The target is an L,D-transpeptidase from Hydrogenedentes bacterium.

Target sequence: MLCRANNLEENATLRPNQVLKYTPKDFKLIVERSKCRAFLVDENGIFKRYIVGLGKPGHETTLGTYKIGNKQKNPTWFKPGEGPIPPGDPRNELGTRWMPLIPAEPGLPSDLGLHGTIAPETIGTYSSNGCVRFLKEDIEELYDLIVRSTPVIIKEVVTPEDVFPVGNLEPGPTNNIETEGSPSPKS

Starting minibinder: NDDEDDSYFMQGLAARMPNATEADWMKLFERYMRKYIKKKGGKVPPAYIKEAEAGMMEQYKQYKEQ

The predicted pose of the binder on its target:
Amino acid sequence: MLCRANNLEENATLRPNQVLKYTPKDFKLIVERSKCRAFLVDENGIFKRYIVGLGKPGHETTLGTYKIGNKQKNPTWFKPGEGPIPPGDPRNELGTRWMPLIPAEPGLPSDLGLHGTIAPETIGTYSSNGCVRFLKEDIEELYDLIVRSTPVIIKEVVTPEDVFPVGNLEPGPTNNIETEGSPSPKS
Amino acid sequence: NDDEDDSYFMQGLAARMPNATEADWMKLFERYMRKYIKKKGGKVPPAYIKEAEAGMMEQYKQYKEQ
Repeated sequence: MLCRANNLEENATLRPNQVLKYTPKDFKLIVERSKCRAFLVDENGIFKRYIVGLGKPGHETTLGTYKIGNKQKNPTWFKPGEGPIPPGDPRNELGTRWMPLIPAEPGLPSDLGLHGTIAPETIGTYSSNGCVRFLKEDIEELYDLIVRSTPVIIKEVVTPEDVFPVGNLEPGPTNNIETEGSPSPKS
Repeated sequence: NDDEDDSYFMQGLAARMPNATEADWMKLFERYMRKYIKKKGGKVPPAYIKEAEAGMMEQYKQYKEQ
């Protein structure tokens, strides 16, 4: 277990008790399908970036808004048509963490999730059956950072507005700040 | 199809059945395993079934803790 916060260290070694400054935040995860990457975003902007594996041609990771369901450490993989594969088995393609995605809008698949991998060389490619795959250390970190019901938005292209929803990355047009599309602001 | 549905339920059961009881999980597990055992022509070691059930129960335990 590596150091998780406080960084009294510089030392570089974190301990579980050091995560007190690193309490769960109101994160959202935004997956950019066009570039095989994901952004963990909080009120200050991008907190972490991840390279991910996504669905292959014919099994594309479906765009839309989801939320994290009940998470699992060291899951048994109940593989379709092939039977249960225990945790730690070299055939268990879920790796060490499984986080199912609950559709948050109609028409989305209910069988997607975020999970680890046993084939790290395929991360950054379109090679899954639709799930979002992470390197082992990345999924384990993400698992510890987010909670059930954390929003997960899967988009083709992510814009600065997606990761900084209030204000822009540089001084923006005054009209956007003053009006925000409301014709009767107090000021 | 039905086989894929059972797999997806087992892998995301709490997301699909947020009030599922242990008995509900066991019913789905037994249905999943029955179909798997049939596909294998009954050639599934009892120890493998017991290990799979333990894995399912661990997932249920983690669900209850969330």

The structures and binding effects described here, however plausible, are computed predictions and have not been measured.

## Design 1: Y32F

Y32F is predicted to enhance affinity. In binder helix 2, Y32 packs against target F78, G83 and P84 and hydrogen-bonds to the backbone of K79 and G83. Phenylalanine gives up those bonds and the P84 contact, but keeps F78 and G83 and packs against K79. The ring seems to matter more than its hydroxyl, which may barely repay the cost of shedding water. This becomes the parent sequence.

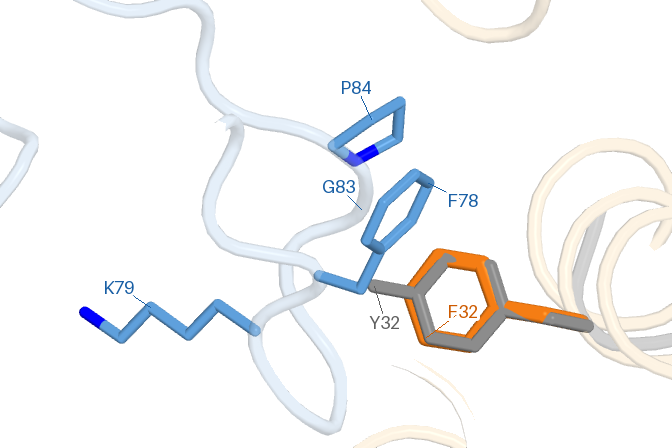
Y32F beside target F78, K79, G83 and P84, with the old side chain gray, the new one orange and the target blue. The close-ups each come from a single predicted structure, whose polar contacts are dashed; some don't hold up in repeat predictions, and the text doesn't count them.

## Design 2: Q11H

For Q11H, the computed verdict is an improved binder. Histidine in helix 1 retains glutamine's hydrogen bonds to the target's T76 and F78 backbone, its main-chain bond to W98, and packing against W77 and W98. It loses L94 but adds F78 packing and a hydrogen bond to Q72. A flat, polar ring plausibly suits this aromatic site. Elsewhere, binder D3 gains a bond to the target's G81 backbone, and binder L13 meets W98. Q11H joins the parent sequence.

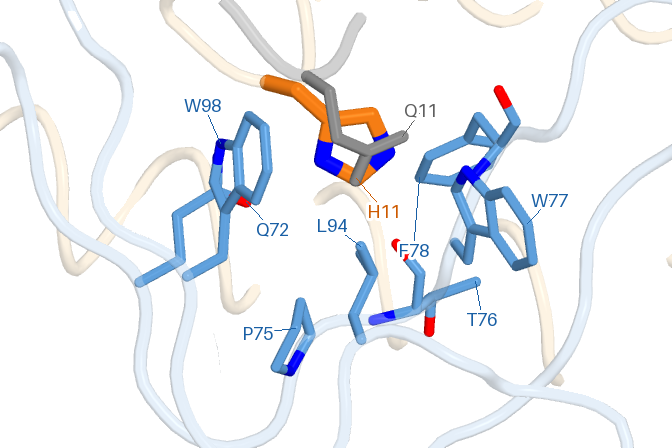
Q11H among target Q72, T76, W77, F78, L94 and W98.

## Design 3: D3L+A15I+F29T

With D3L+A15I+F29T, the binder is expected to bind much less tightly, and no reliable pose emerges. Leucine cannot replace D3's side-chain bond to the target's G81 backbone, and threonine removes the helix 2 ring that rests on target F78. Binder loop residue A15 has no stable contact to lose. Any of the three could be responsible.

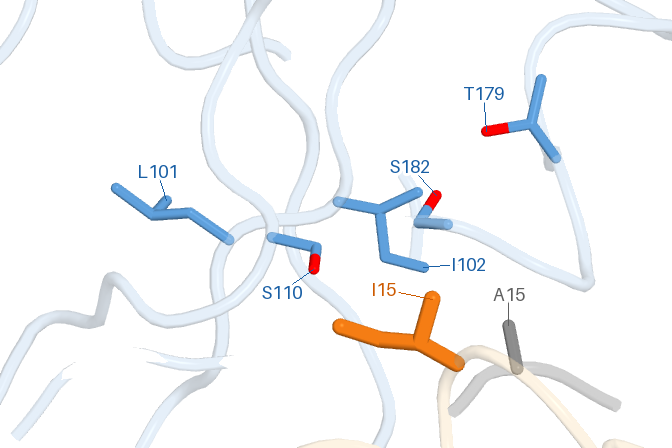
A15I with target L101, I102, S110, T179 and S182.

## Design 4: Q59W

The Q59W variant loses a great deal of predicted affinity. In helix 3, Q59 lies against target Q72 and P75 and hydrogen-bonds to the T76 backbone. Tryptophan keeps only Q72, and the binder shifts, pulling its D3 away from target P80 and G81. The indole is probably too bulky for a spot that suits a slim, polar side chain.

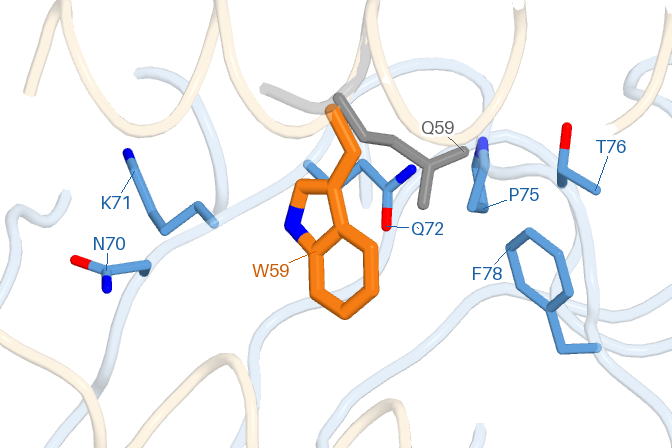
Q59W near target Q72, P75, T76 and F78.

## Design 5: L13V

Taken alone, L13V may well bind less tightly than the parent sequence, according to the prediction. From the loop after helix 1, L13 reaches target W98, P100 and D111. The shorter valine makes no lasting contact, and new contacts elsewhere, such as binder A14 with target N70, apparently do not compensate.

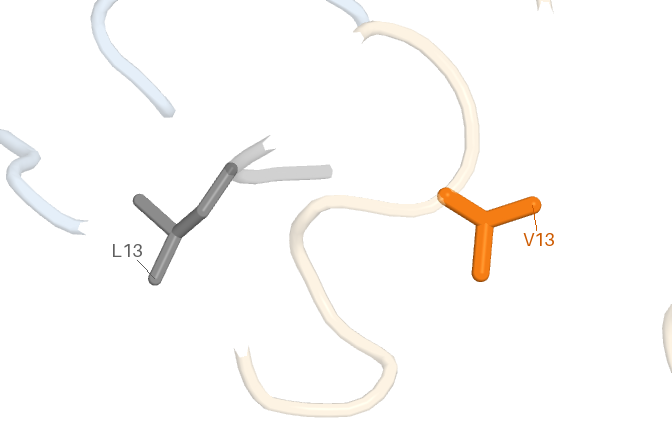
L13V, with the old binder laid onto the new pose and no target residue close enough to draw.

## Design 6: Y36L+K39N+G55E

Y36L+K39N+G55E is predicted to reduce affinity sharply, leaving no trustworthy pose. In helix 2, the Y36 ring covers target E82, G83 and P84, while K39 bonds to the G81 backbone. Both replacements have less reach. In helix 3, glutamate adds bulk and charge where G55 just grazes target T76. These effects cannot be separated here.

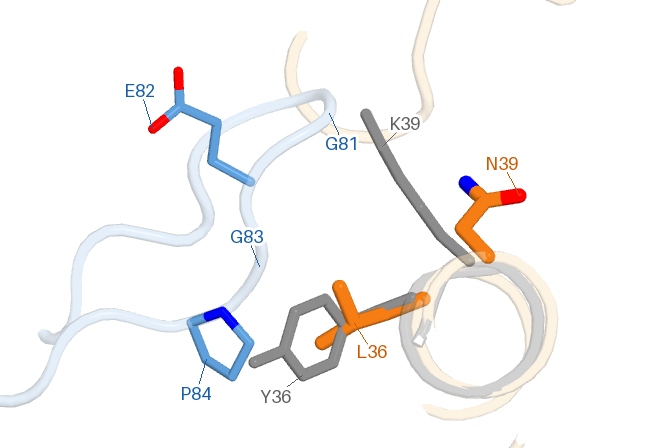
Y36L+K39N laid onto the earlier pose, beside target G81, E82, G83 and P84.

## Design 7: Y36M

For Y36M, the modelled verdict is a badly impaired binder. Methionine only brushes target E82, G83 and P84, and binder D3, Y8 and H11 lose hydrogen bonds to target G81, D111 and Q72, respectively. Glycine leaves the target backbone exposed here, and a flat ring likely covers it better than a flexible chain does.

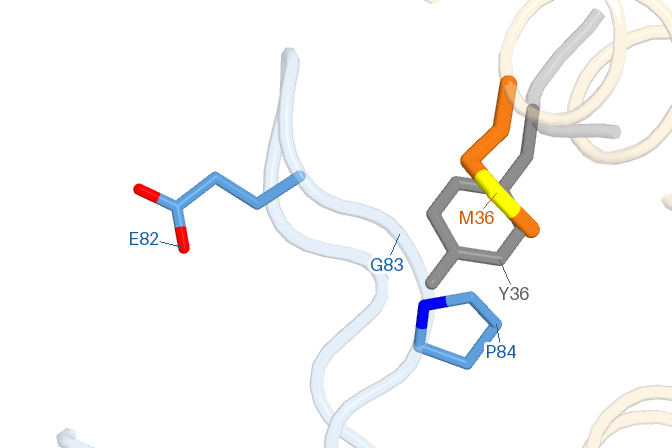
Y36M against target E82, G83 and P84.

## Design 8: Q66T

With Q66T, the binder is expected to bind less tightly. Its C-terminal glutamine packs against target N70 and K71 and bonds to the K71 backbone. Threonine keeps the main-chain bond to target R148 and forms a hydrogen bond to N70, but loses the rest, presumably because it is too short.

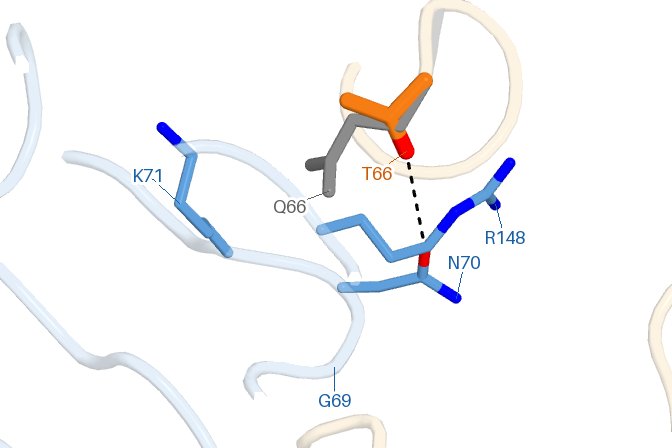
Q66T with target G69, N70, K71 and R148.

## Design 9: A15R+F32A+M33Q

The A15R+F32A+M33Q variant suffers a large loss of predicted affinity, and its pose is uncertain. Alanine strips away the ring that meets target F78, K79 and G83. Glutamine puts a polar group where M33 touches target P84, and arginine adds charge at a loop position with no stable contact. Lost helix 2 packing is a reasonable suspect, though no substitution is isolated.

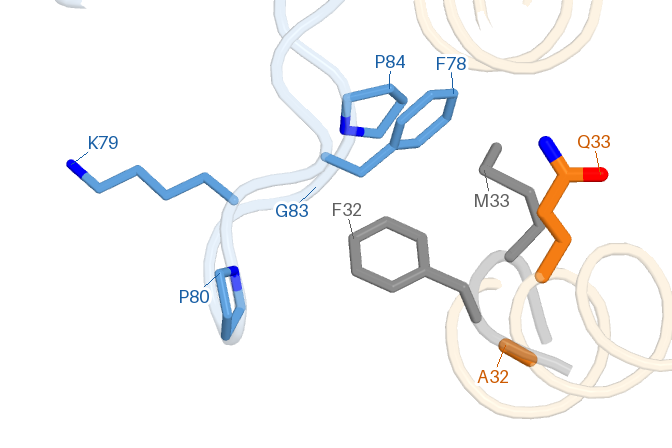
F32A+M33Q laid onto the earlier pose, near target F78, K79, G83 and P84.

## Design 10: L13F+F32Y+Q59A

L13F+F32Y+Q59A may well bind far less tightly than the parent sequence, and the modelled pose shifts. F13 fails to hold leucine's contacts with target W98, P100 and D111. A59 loses the bond to the target's T76 backbone and hardly reaches Q72. Y32 regains its original hydrogen bonds, but design 1 already favors phenylalanine. All three may contribute.

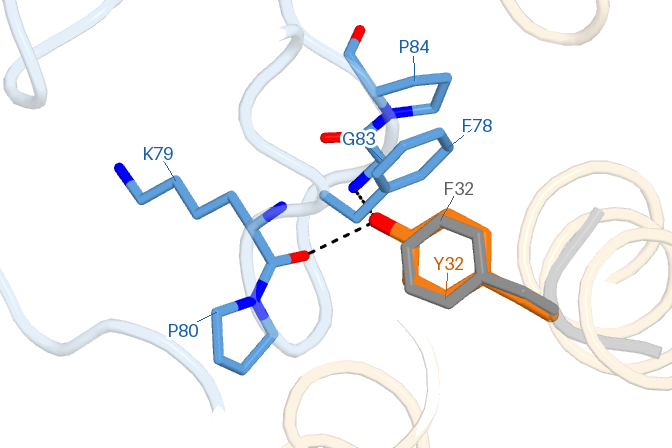
F32Y beside target F78, K79, G83 and P84.

## Design 11: Y8A+M10L+M17K

Y8A+M10L+M17K is computed to enhance affinity. In helix 1, alanine gives up Y8's packing and hydrogen bond with target D111, while L10 preserves methionine's F78 packing and main-chain bond to Q72. Binder loop position 17 has no stable contact either way, and binder S7 stops packing on target F78.

The contacts do not explain the gain, and no single substitution can take credit, but the bond to D111 looks dispensable. All three enter the parent sequence.

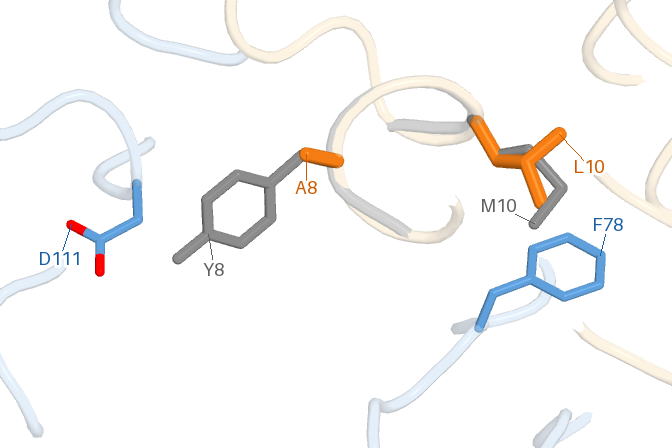
M10L and Y8A with target F78 and D111.

## Design 12: S7P+Y48F+E51D

For S7P+Y48F+E51D, the predicted verdict is a severely impaired binder. P7 still touches target P80 but loses serine's bond to the F78 backbone, and may distort helix 1. In helix 3, F48 retains P84 packing without tyrosine's bond to that residue's backbone, while the shorter D51 leaves target P86. Binder D6 also ends up near target D111, a potentially repulsive pairing. The blame could be shared.

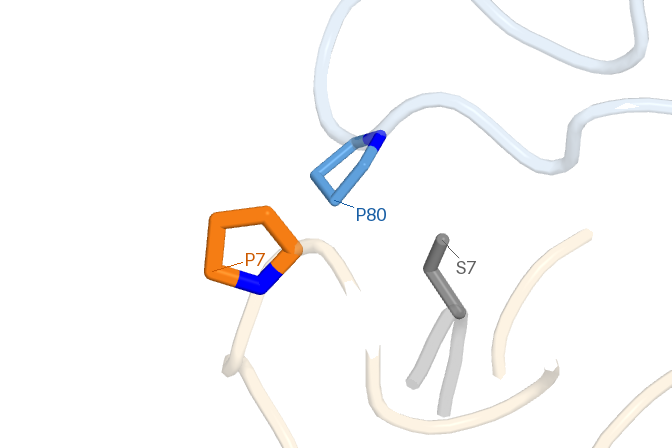
S7P near target P80, with the old binder laid onto the new pose.

## Design 13: F32M

With F32M, the binder is expected to bind much less tightly. Methionine holds on to target F78 but loses K79 and G83. Hydrophobicity alone seems insufficient: both phenylalanine and tyrosine offer a broad face that spans this stretch of the target.

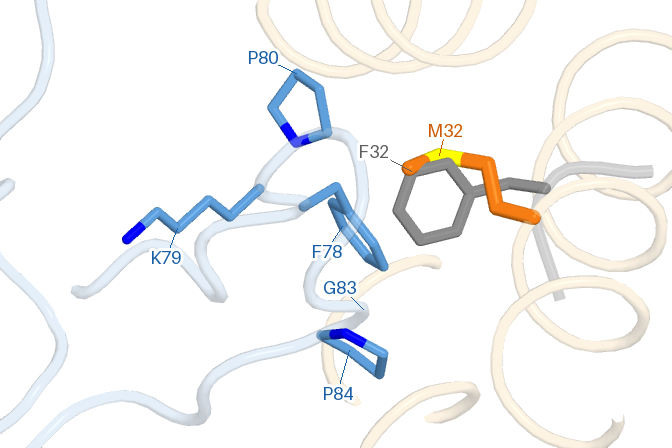
F32M beside target F78, K79, G83 and P84.

## Design 14: M33L+Y36E+Y48K

The M33L+Y36E+Y48K variant loses heavily in predicted affinity and docks differently. All three parent residues pack against target P84. Now L33 grazes target L169, E36 contacts N168 and L169, and K48 meets G172. Swapping both rings for charged side chains probably dismantles the cluster around P84, so these new contacts are poor evidence of a useful second site.

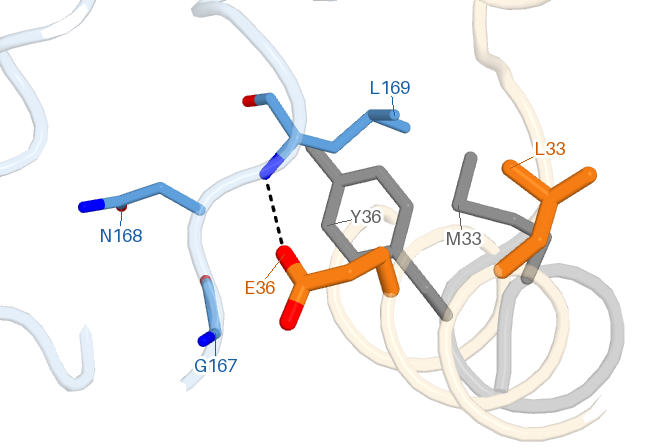
Y36E and M33L near target G167, N168 and L169, with the old binder laid onto the new pose.

## Design 15: Y36F

Taken alone, Y36F may well bind about as tightly as the parent sequence, judging by the model. Phenylalanine covers target E82, G83 and P84 just as tyrosine does. Together with Y36M, this suggests that the ring matters and the hydroxyl is optional. The parent sequence keeps Y36.

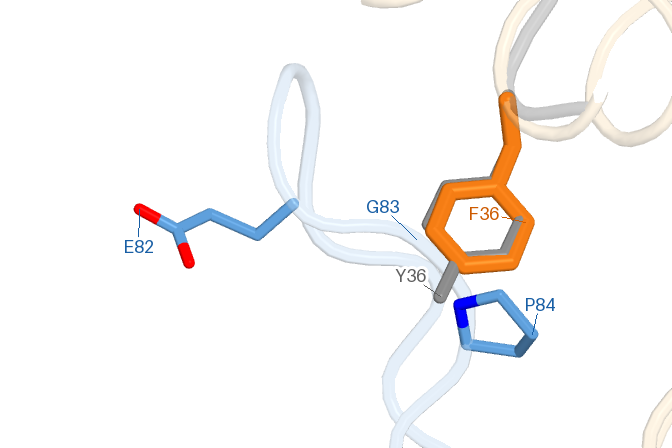
Y36F against target E82, G83 and P84.

## What this target wants

The best binder is design 11, carrying Y8A+M10L+Q11H+M17K+Y32F. Its interface is modelled with confidence, and it is predicted to bind far better than the starting sequence.

Final sequence: NDDEDDSAFLHGLAARKPNATEADWMKLFERFMRKYIKKKGGKVPPAYIKEAEAGMMEQYKQYKEQ

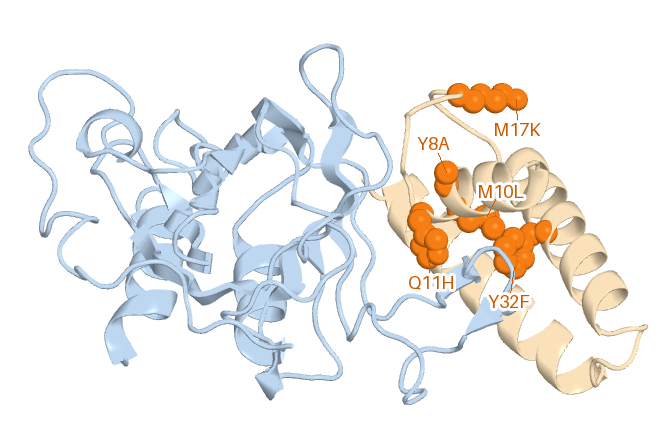
The final complex, with the target pale blue, the binder pale orange and side chains that differ from the start as orange spheres.

The predictions favor aromatic and hydrophobic cover over the target stretch from F78 to P84. The binder does best with phenylalanine at 32 and either tyrosine or phenylalanine at 36. Binder L10, F29 and M56 also gather around target F78, and M33, Y48 and A52 around P84, though none is tested alone.

Around that core, the predictions favor histidine at binder position 11, leucine at 13 to reach target W98 and P100, and glutamines at 59 and 66 to bond to the target backbone.

They argue against methionine in place of the rings at 32 or 36, shorter side chains at 13 or 66, and tryptophan at 59. Charged replacements around target P84 and proline in binder helix 1 also look risky, although that evidence comes only from combined substitutions.